Researcher: The target is a diguanylate cyclase from Paenibacillus, possibly a single domain of it: MQSGTLIIDIDDFRSYNAAYGLQGGDLCLQWIGEVLTVVSEQHNALISRLRGGTFMLKLKNTTSQYSAKLAEEIRQHVLALQIQRESSGPSGVVTVSVGGAVQVPDENSNASELIEKASRALAQAKSEGKNRAIVV

The starting binder is this nanobody: QVQLVETGGGLVQPGGSLKLSCAASGSTISSYVVGWYRQAPGKQRELVATMLTYGGTLSEDSVKGRFTISRDNAKNTVYLQMNSLKPEDTAVYYCNAVELGPDGENYWGQGTQVTVSS

Modelled complex:
């Protein structure tokens, strides 16, 4: 029995906000947050918004394979929203990068280790070109 | 390969209703993410409502409670029921269907005009 965490981050959200203002950025967050809420309910996951364009999903009973499929599903659903972003980004629409990790629960500091691993996976996803999911 | 054709637009008075249809041909879209978008003159196209692969639906705040997206897989058709129409709903409405996956395709219809005016 493994626990998992996915960290979802909107690609180039600072430049999106610069181009579309705070109201545009808030609408973008609203759409993505609603997608994540629906997906999390479907997968019995707990969603939270961290800050800026970053969200976290917690999975109580998962595997690396299941978590990777969910991370890719999230990426694809956000892409399918077709939220326009003119003149920036490789696809011309808003995308997210997802980093995830799984581990066997430990009684003490395993939550912070899990989040660290997911954060490193997210950084890797961004360094490899964004708009992708990596689960370790 | 998938072609989308919107129908059901027209002129309607404020407070009226319209039902838009988006008929798909070429391939079935039952597993696609589908959505309705609108573009008013001089504005960017904006997402109005979408239906995810699980059947969950999302709508823009300004149309919540008034517009409902649905689909009929047997007819390969997506709908937008529009109630309590307002002048600010005046726009060209486009249907969109997106196949998920690494080779997924993105399809748009030609649009149908909705005009809300007395």
């Amino acid at each position: 029995m493994q626990s998992g965490t996915l960290i979802i981050d909107i690609d180039d959200f600072r430049s999106y906000n610069a181009a579309y203002g705070l109201q545009g950025g808030d609408l973008c967050l609203q759409w993505i947050g609603e997608v994540l809420t629906v997906v999390s309910e479907q997968h019995n996951a707990l969603i939270s918004r961290l800050r800026g364009g970053t969200f976290m999903l917690k999975l109580k009973n998962t595997t690396s394979q299941y978590s990777a499929k969910l991370a890719e599903e999230i990426r694809q659903h956000v892409l399918a929203l077709q939220i326009q972003r003119e003149s920036s980004g490789p696809s011309g629409v808003v995308t997210v990068s997802v980093g995830g990790a799984v581990q066997v629960p430990d009684e003490n500091s395993n939550a912070s280790e899990l989040i660290e691993k997911a954060s490193r996976a997210l950084a890797q996803a961004k360094s490899e070109g964004k708009n992708r999911a990596i689960v370790v | 390969q998938v072609q989308l054709v919107e129908t059901g637009g027209g002129l309607v008075q404020p407070g009226g209703s319209l039902k838009l249809s988006c008929a798909a041909s070429g391939s079935t879209i039952s597993s696609y993410v589908v959505g309705w978008y609108r573009q008013a003159p001089g504005k960017q196209r904006e997402l109005v409502a979408t239906m995810l692969t699980y059947g969950g639906t999302l709508s823009e705040d300004s149309v919540k409670g008034r517009f409902t997206i649905s689909r009929d897989n047997a007819k390969n058709t997506v709908y937008l029921q529009m109630n309590s129409l307002k002048p600010e709903d005046t726009a060209v409405y486009y249907c969109n269907a997106v196949e998920l996956g690494p080779d997924g395709e993105n399809y748009w219809g030609q649009g149908t005009q909705v005009t809300v005016s007395s």

Modeller: The structures and outcomes here are all computed predictions, with nothing measured in a lab.

Researcher: Numbering each chain sequentially, is predicted binding better after the binder replacement L58Y, or not?

Modeller: It is predicted to be far worse. L58, in CDR2, rests against the target's helical residues W31, E34 and V35. The tyrosine variant has no reliable pose, so I can only infer that its larger ring fits poorly there.

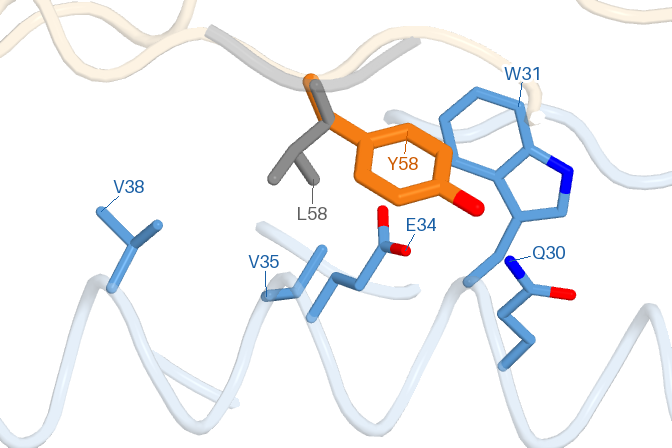
L58Y is overlaid on the earlier pose near target W31, E34 and V35, with the old side chain gray, the new one orange and target residues blue. The close-ups each come from a single predicted structure, whose polar contacts are dashed; only those that persist from model to model count as bonds in the text.

Researcher: Is the variant with Y54S and S59M better, worse or the same as the starting design?

Modeller: Worse, by prediction. In CDR2, Y54 lies against target V39 and Q42, while S59 only grazes W31 and E34. The variant's placement is uncertain. Losing the ring may cost packing, but either replacement could be responsible.

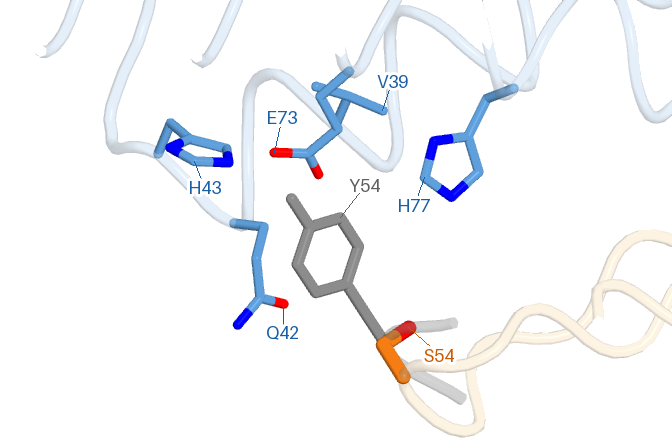
Y54S is overlaid on the earlier pose near target V39 and Q42.

Researcher: True or false: Y54D alone weakens predicted binding.

Modeller: True, it is modelled as weaker, with no dependable pose. Aspartate probably cannot cover target V39 and Q42 as tyrosine does, and burying a charge beside valine is generally costly.

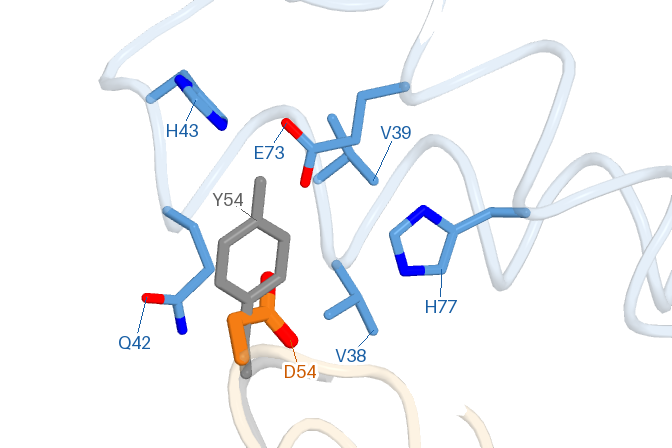
Y54D is shown with target V39, Q42, E73 and H77.

Researcher: Does Y54N help or hurt?

Modeller: It hurts predicted binding greatly, leaving the new contacts unknown. Asparagine is neutral, so charge alone cannot explain the trouble at this position. Short polar side chains seem to lack the surface that tyrosine offers target V39 and Q42.

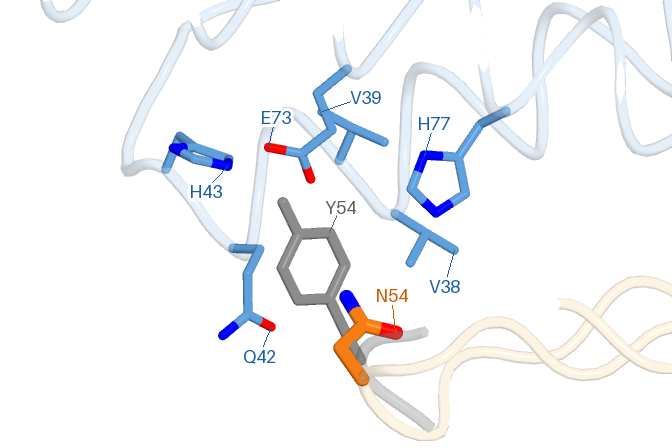
Y54N is overlaid on the earlier pose near target V39, Q42 and H77.

Researcher: Were the binder to carry Y54L, how would it fare?

Modeller: Likely on par with the starting design, which remains the best design so far. Leucine trades tyrosine's contacts with target V39 and Q42 for packing against H77. This suggests that hydrophobic bulk matters more here than an aromatic ring.

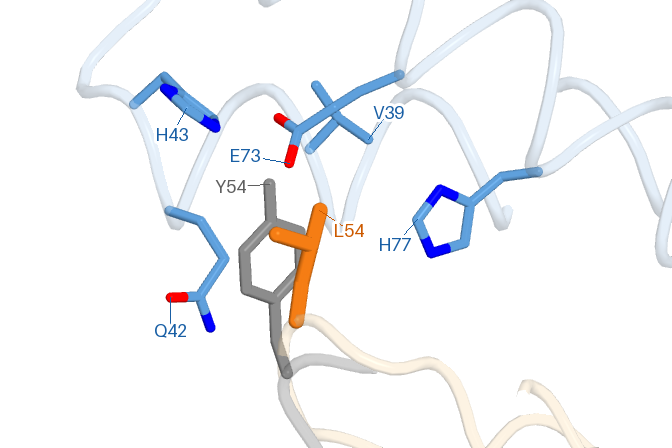
Y54L is shown with target V39, Q42 and H77.

Researcher: Is the variant with S59G and G104V predicted to be a poorer binder?

Modeller: No, it is predicted to be far better, and both replacements are carried forward. Position 59 still only grazes target W31 and E34. In CDR3, G104 has no consistent contact, whereas valine reaches target Q76 and L79. Elsewhere, binder Q44 gains packing with Q84, L100 with H77, and the backbone of P102 hydrogen-bonds to R75. Valine's added nonpolar surface is a plausible contributor, but neither replacement can be credited alone.

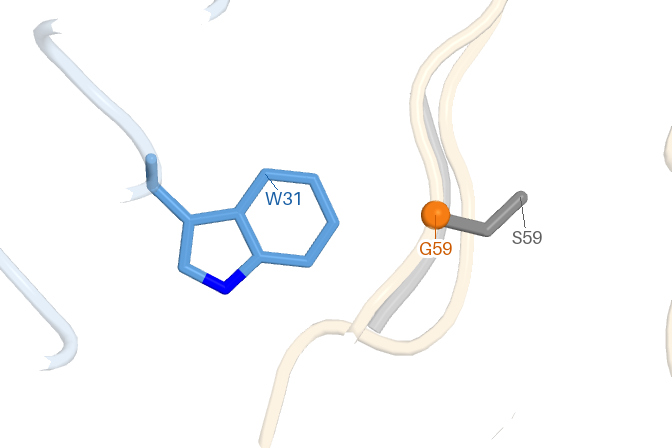
S59G is shown with target W31.

Researcher: Is predicted binding better after G101S, or not?

Modeller: Not better; it is predicted to be about unchanged, so glycine stays. G101, in CDR3, hydrogen-bonds through its backbone to target Q76. Serine merely brushes R75 and Q76, and binder Q44 loses its contact with Q84. The contacts don't explain why these losses cost so little.

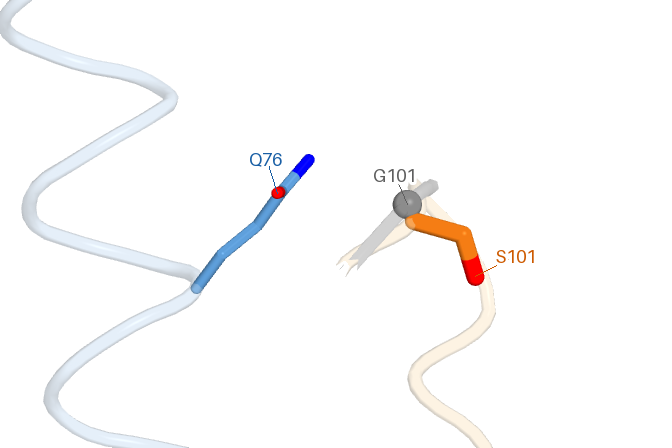
G101S is shown with target Q76.

Researcher: Is L100F better, worse or the same as the best design so far?

Modeller: Far worse, as computed. L100, in CDR3, sits against Q76 and H77 on a target helix. The variant cannot be placed reliably. Phenylalanine is also hydrophobic, so its larger, flatter shape may be the problem.

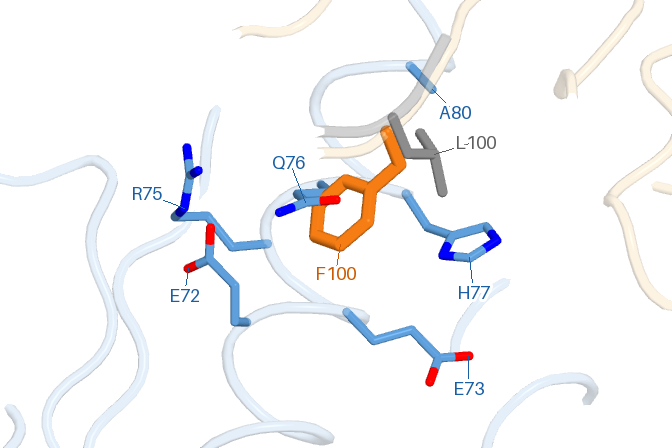
L100F is overlaid on the earlier pose near target Q76, H77 and A80.

Researcher: True or false: T53V makes the modelled binding weaker.

Modeller: True, much weaker in the prediction. At this CDR2 position, both threonine and valine only skim target H77, but binder L52 loses its packing with H77, as does Q44 with Q84. Valine puts a methyl in place of threonine's hydroxyl, so that hydroxyl may help position the loop.

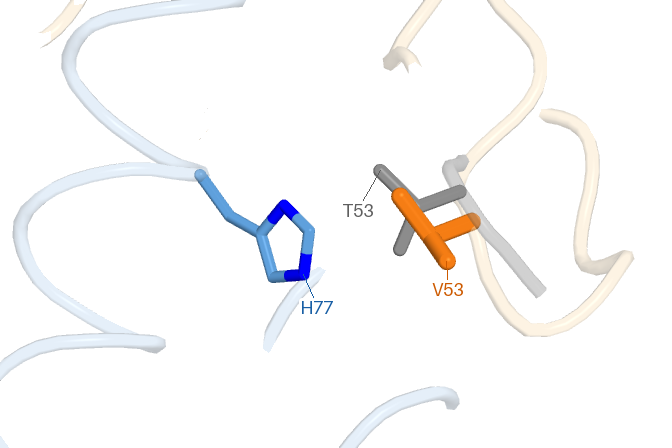
T53V is shown with target H77.

Researcher: Does V98A help or hurt?

Modeller: It helps predicted binding and joins the best design so far. Alanine keeps this CDR3 position against target A80, and binder V104 now reaches A80 too. The smaller side chain may let the loop settle closer to the helix.

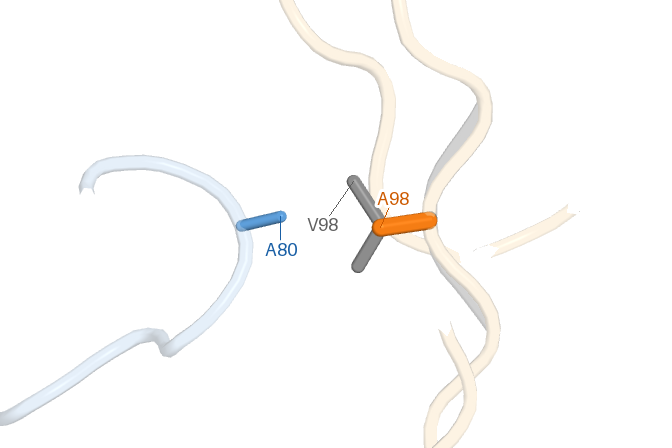
V98A is shown with target A80.

Researcher: How would the binder fare if it carried L100G?

Modeller: Likely far worse than the best design so far. Glycine removes the side chain that meets target Q76 and H77, and no trustworthy pose emerges. Together with phenylalanine's result, this suggests a space suited to something leucine's size.

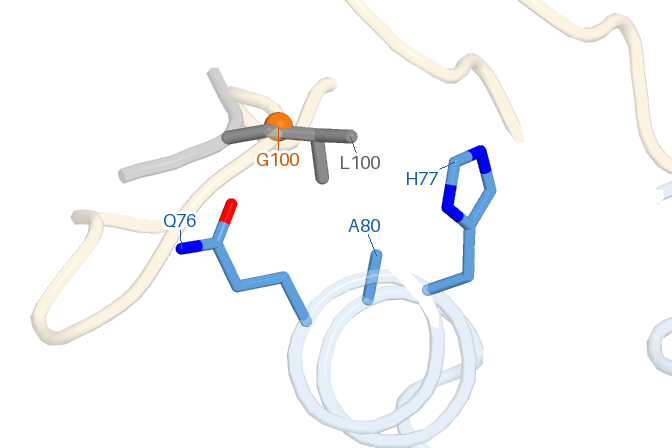
L100G is overlaid on the earlier pose near target Q76, H77 and A80.

Researcher: Is the G101I variant expected to be a poorer binder than the best design so far?

Modeller: Yes, it is expected to be far poorer. G101 makes its backbone hydrogen bond to target Q76, while isoleucine's contacts are uncertain. Since serine is tolerated without that bond, the likelier difficulty is fitting a bulky, branched side chain into the loop.

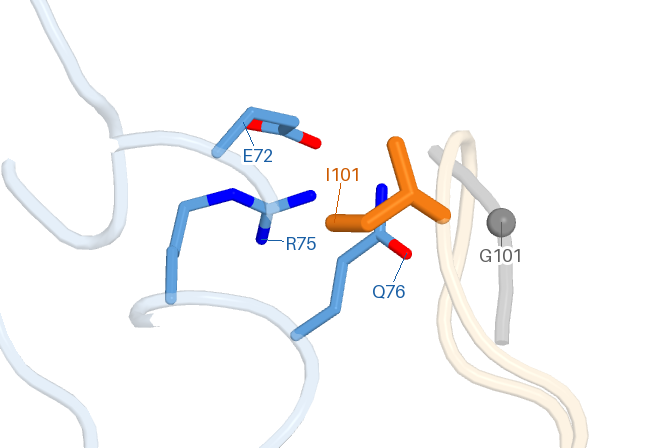
G101I is overlaid on the earlier pose near target E72, R75 and Q76.

Researcher: Is predicted binding better after N96S and L100N together, or not?

Modeller: It is predicted to be much worse. In CDR3, position 96 loses its faint contact with target A80, and N100 only brushes Q76, where leucine covers Q76 and H77. Binder Y37 gains a hydrogen bond to A80's backbone, but Q44 loses packing with target Y20, and R45 loses a backbone hydrogen bond to Q84. Losing leucine is a plausible cause, given the other variants there, though N96S may share the blame.

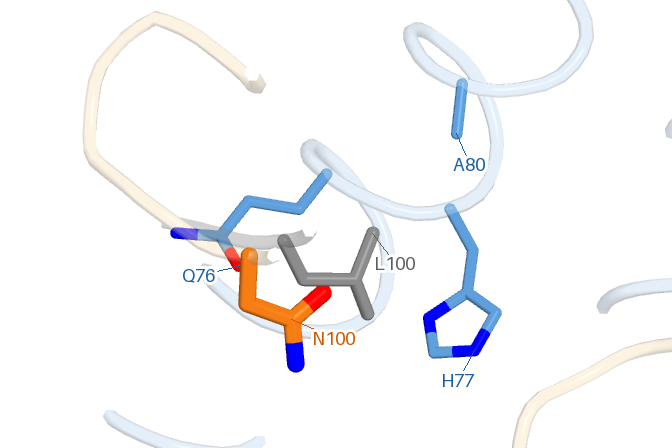
L100N is shown with target Q76, H77 and A80.

Researcher: Is L52Y with Y54D better, worse or the same as the best design so far?

Modeller: Far worse in the prediction. In the best design so far, CDR2's L52 nestles against target V35, V38 and H77, while Y54 meets V39 and Q42 and hydrogen-bonds to H43 and E73. The variant has no convincing pose. Y54D is already unfavorable alone in the starting design; tyrosine at 52 may add crowding, but its own effect is unknown.

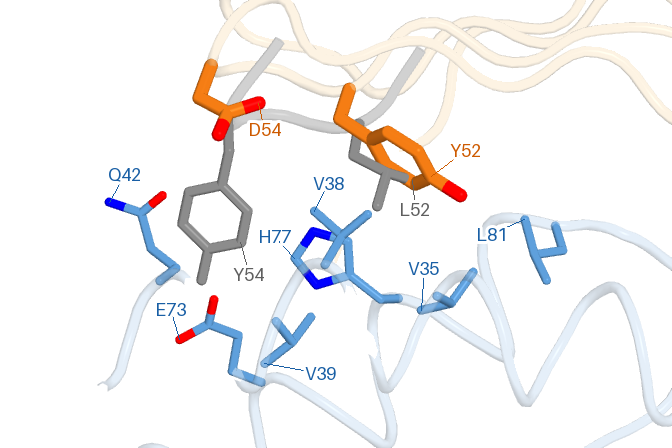
L52Y and Y54D are overlaid on the earlier pose near target V35, V38, V39, Q42 and H77.

Researcher: True or false: G56A weakens predicted binding.

Modeller: False, it is modelled as stronger, and the replacement is kept. G56, in CDR2, has no lasting contact, whereas alanine's methyl meets target V38. This small hydrophobic contact plausibly outweighs the accompanying loss of packing between binder T50 and target W31.

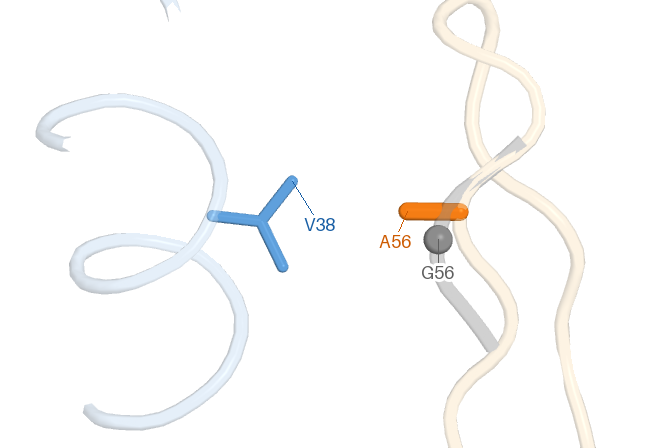
G56A is shown with target V38.

Researcher: Which design is best overall?

Modeller: The one carrying G56A, S59G, V98A and G104V. It has a confidently modelled interface and is predicted to bind far better than the start: QVQLVETGGGLVQPGGSLKLSCAASGSTISSYVVGWYRQAPGKQRELVATMLTYGATLGEDSVKGRFTISRDNAKNTVYLQMNSLKPEDTAVYYCNAAELGPDVENYWGQGTQVTVSS

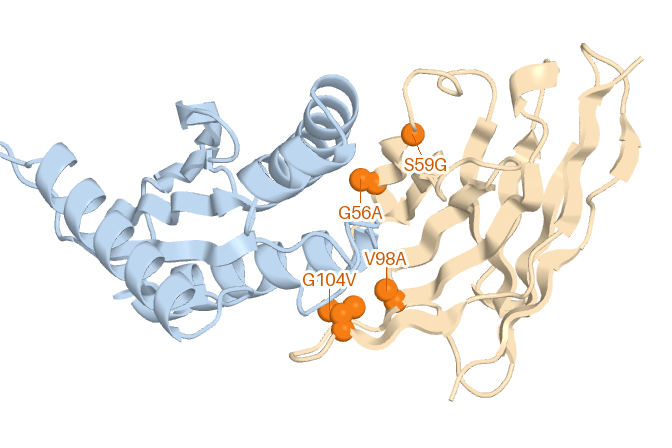
The whole final complex is shown with the target pale blue, the binder pale orange and side chains that differ from the start as orange spheres.

Researcher: What does this target want from a binder?

Modeller: The predictions favor closely fitted, mostly nonpolar side chains against its helices. In CDR2, that means leucine at 58 against target W31, E34 and V35, leucine retained at 52 against V38 and H77, and alanine at 56 against V38. Position 54 suits tyrosine or leucine, and 53 suits threonine, which hydrogen-bonds to target H77 in the final model.

In CDR3, they favor alanine at 98 against target A80, leucine at 100 against Q76 and H77, and a small residue at 101. Valine at 104 covers Q76, L79 and A80, though its benefit is seen only together with glycine at 59. The binder's framework also contributes, with L47 against target W31 and L81, and Y37 and W108 against Q82, but no variant tests those positions.

The predictions argue against aromatic rings at binder positions 58 and 100, short polar residues at 54, valine at 53, glycine at 100 and branched bulk at 101.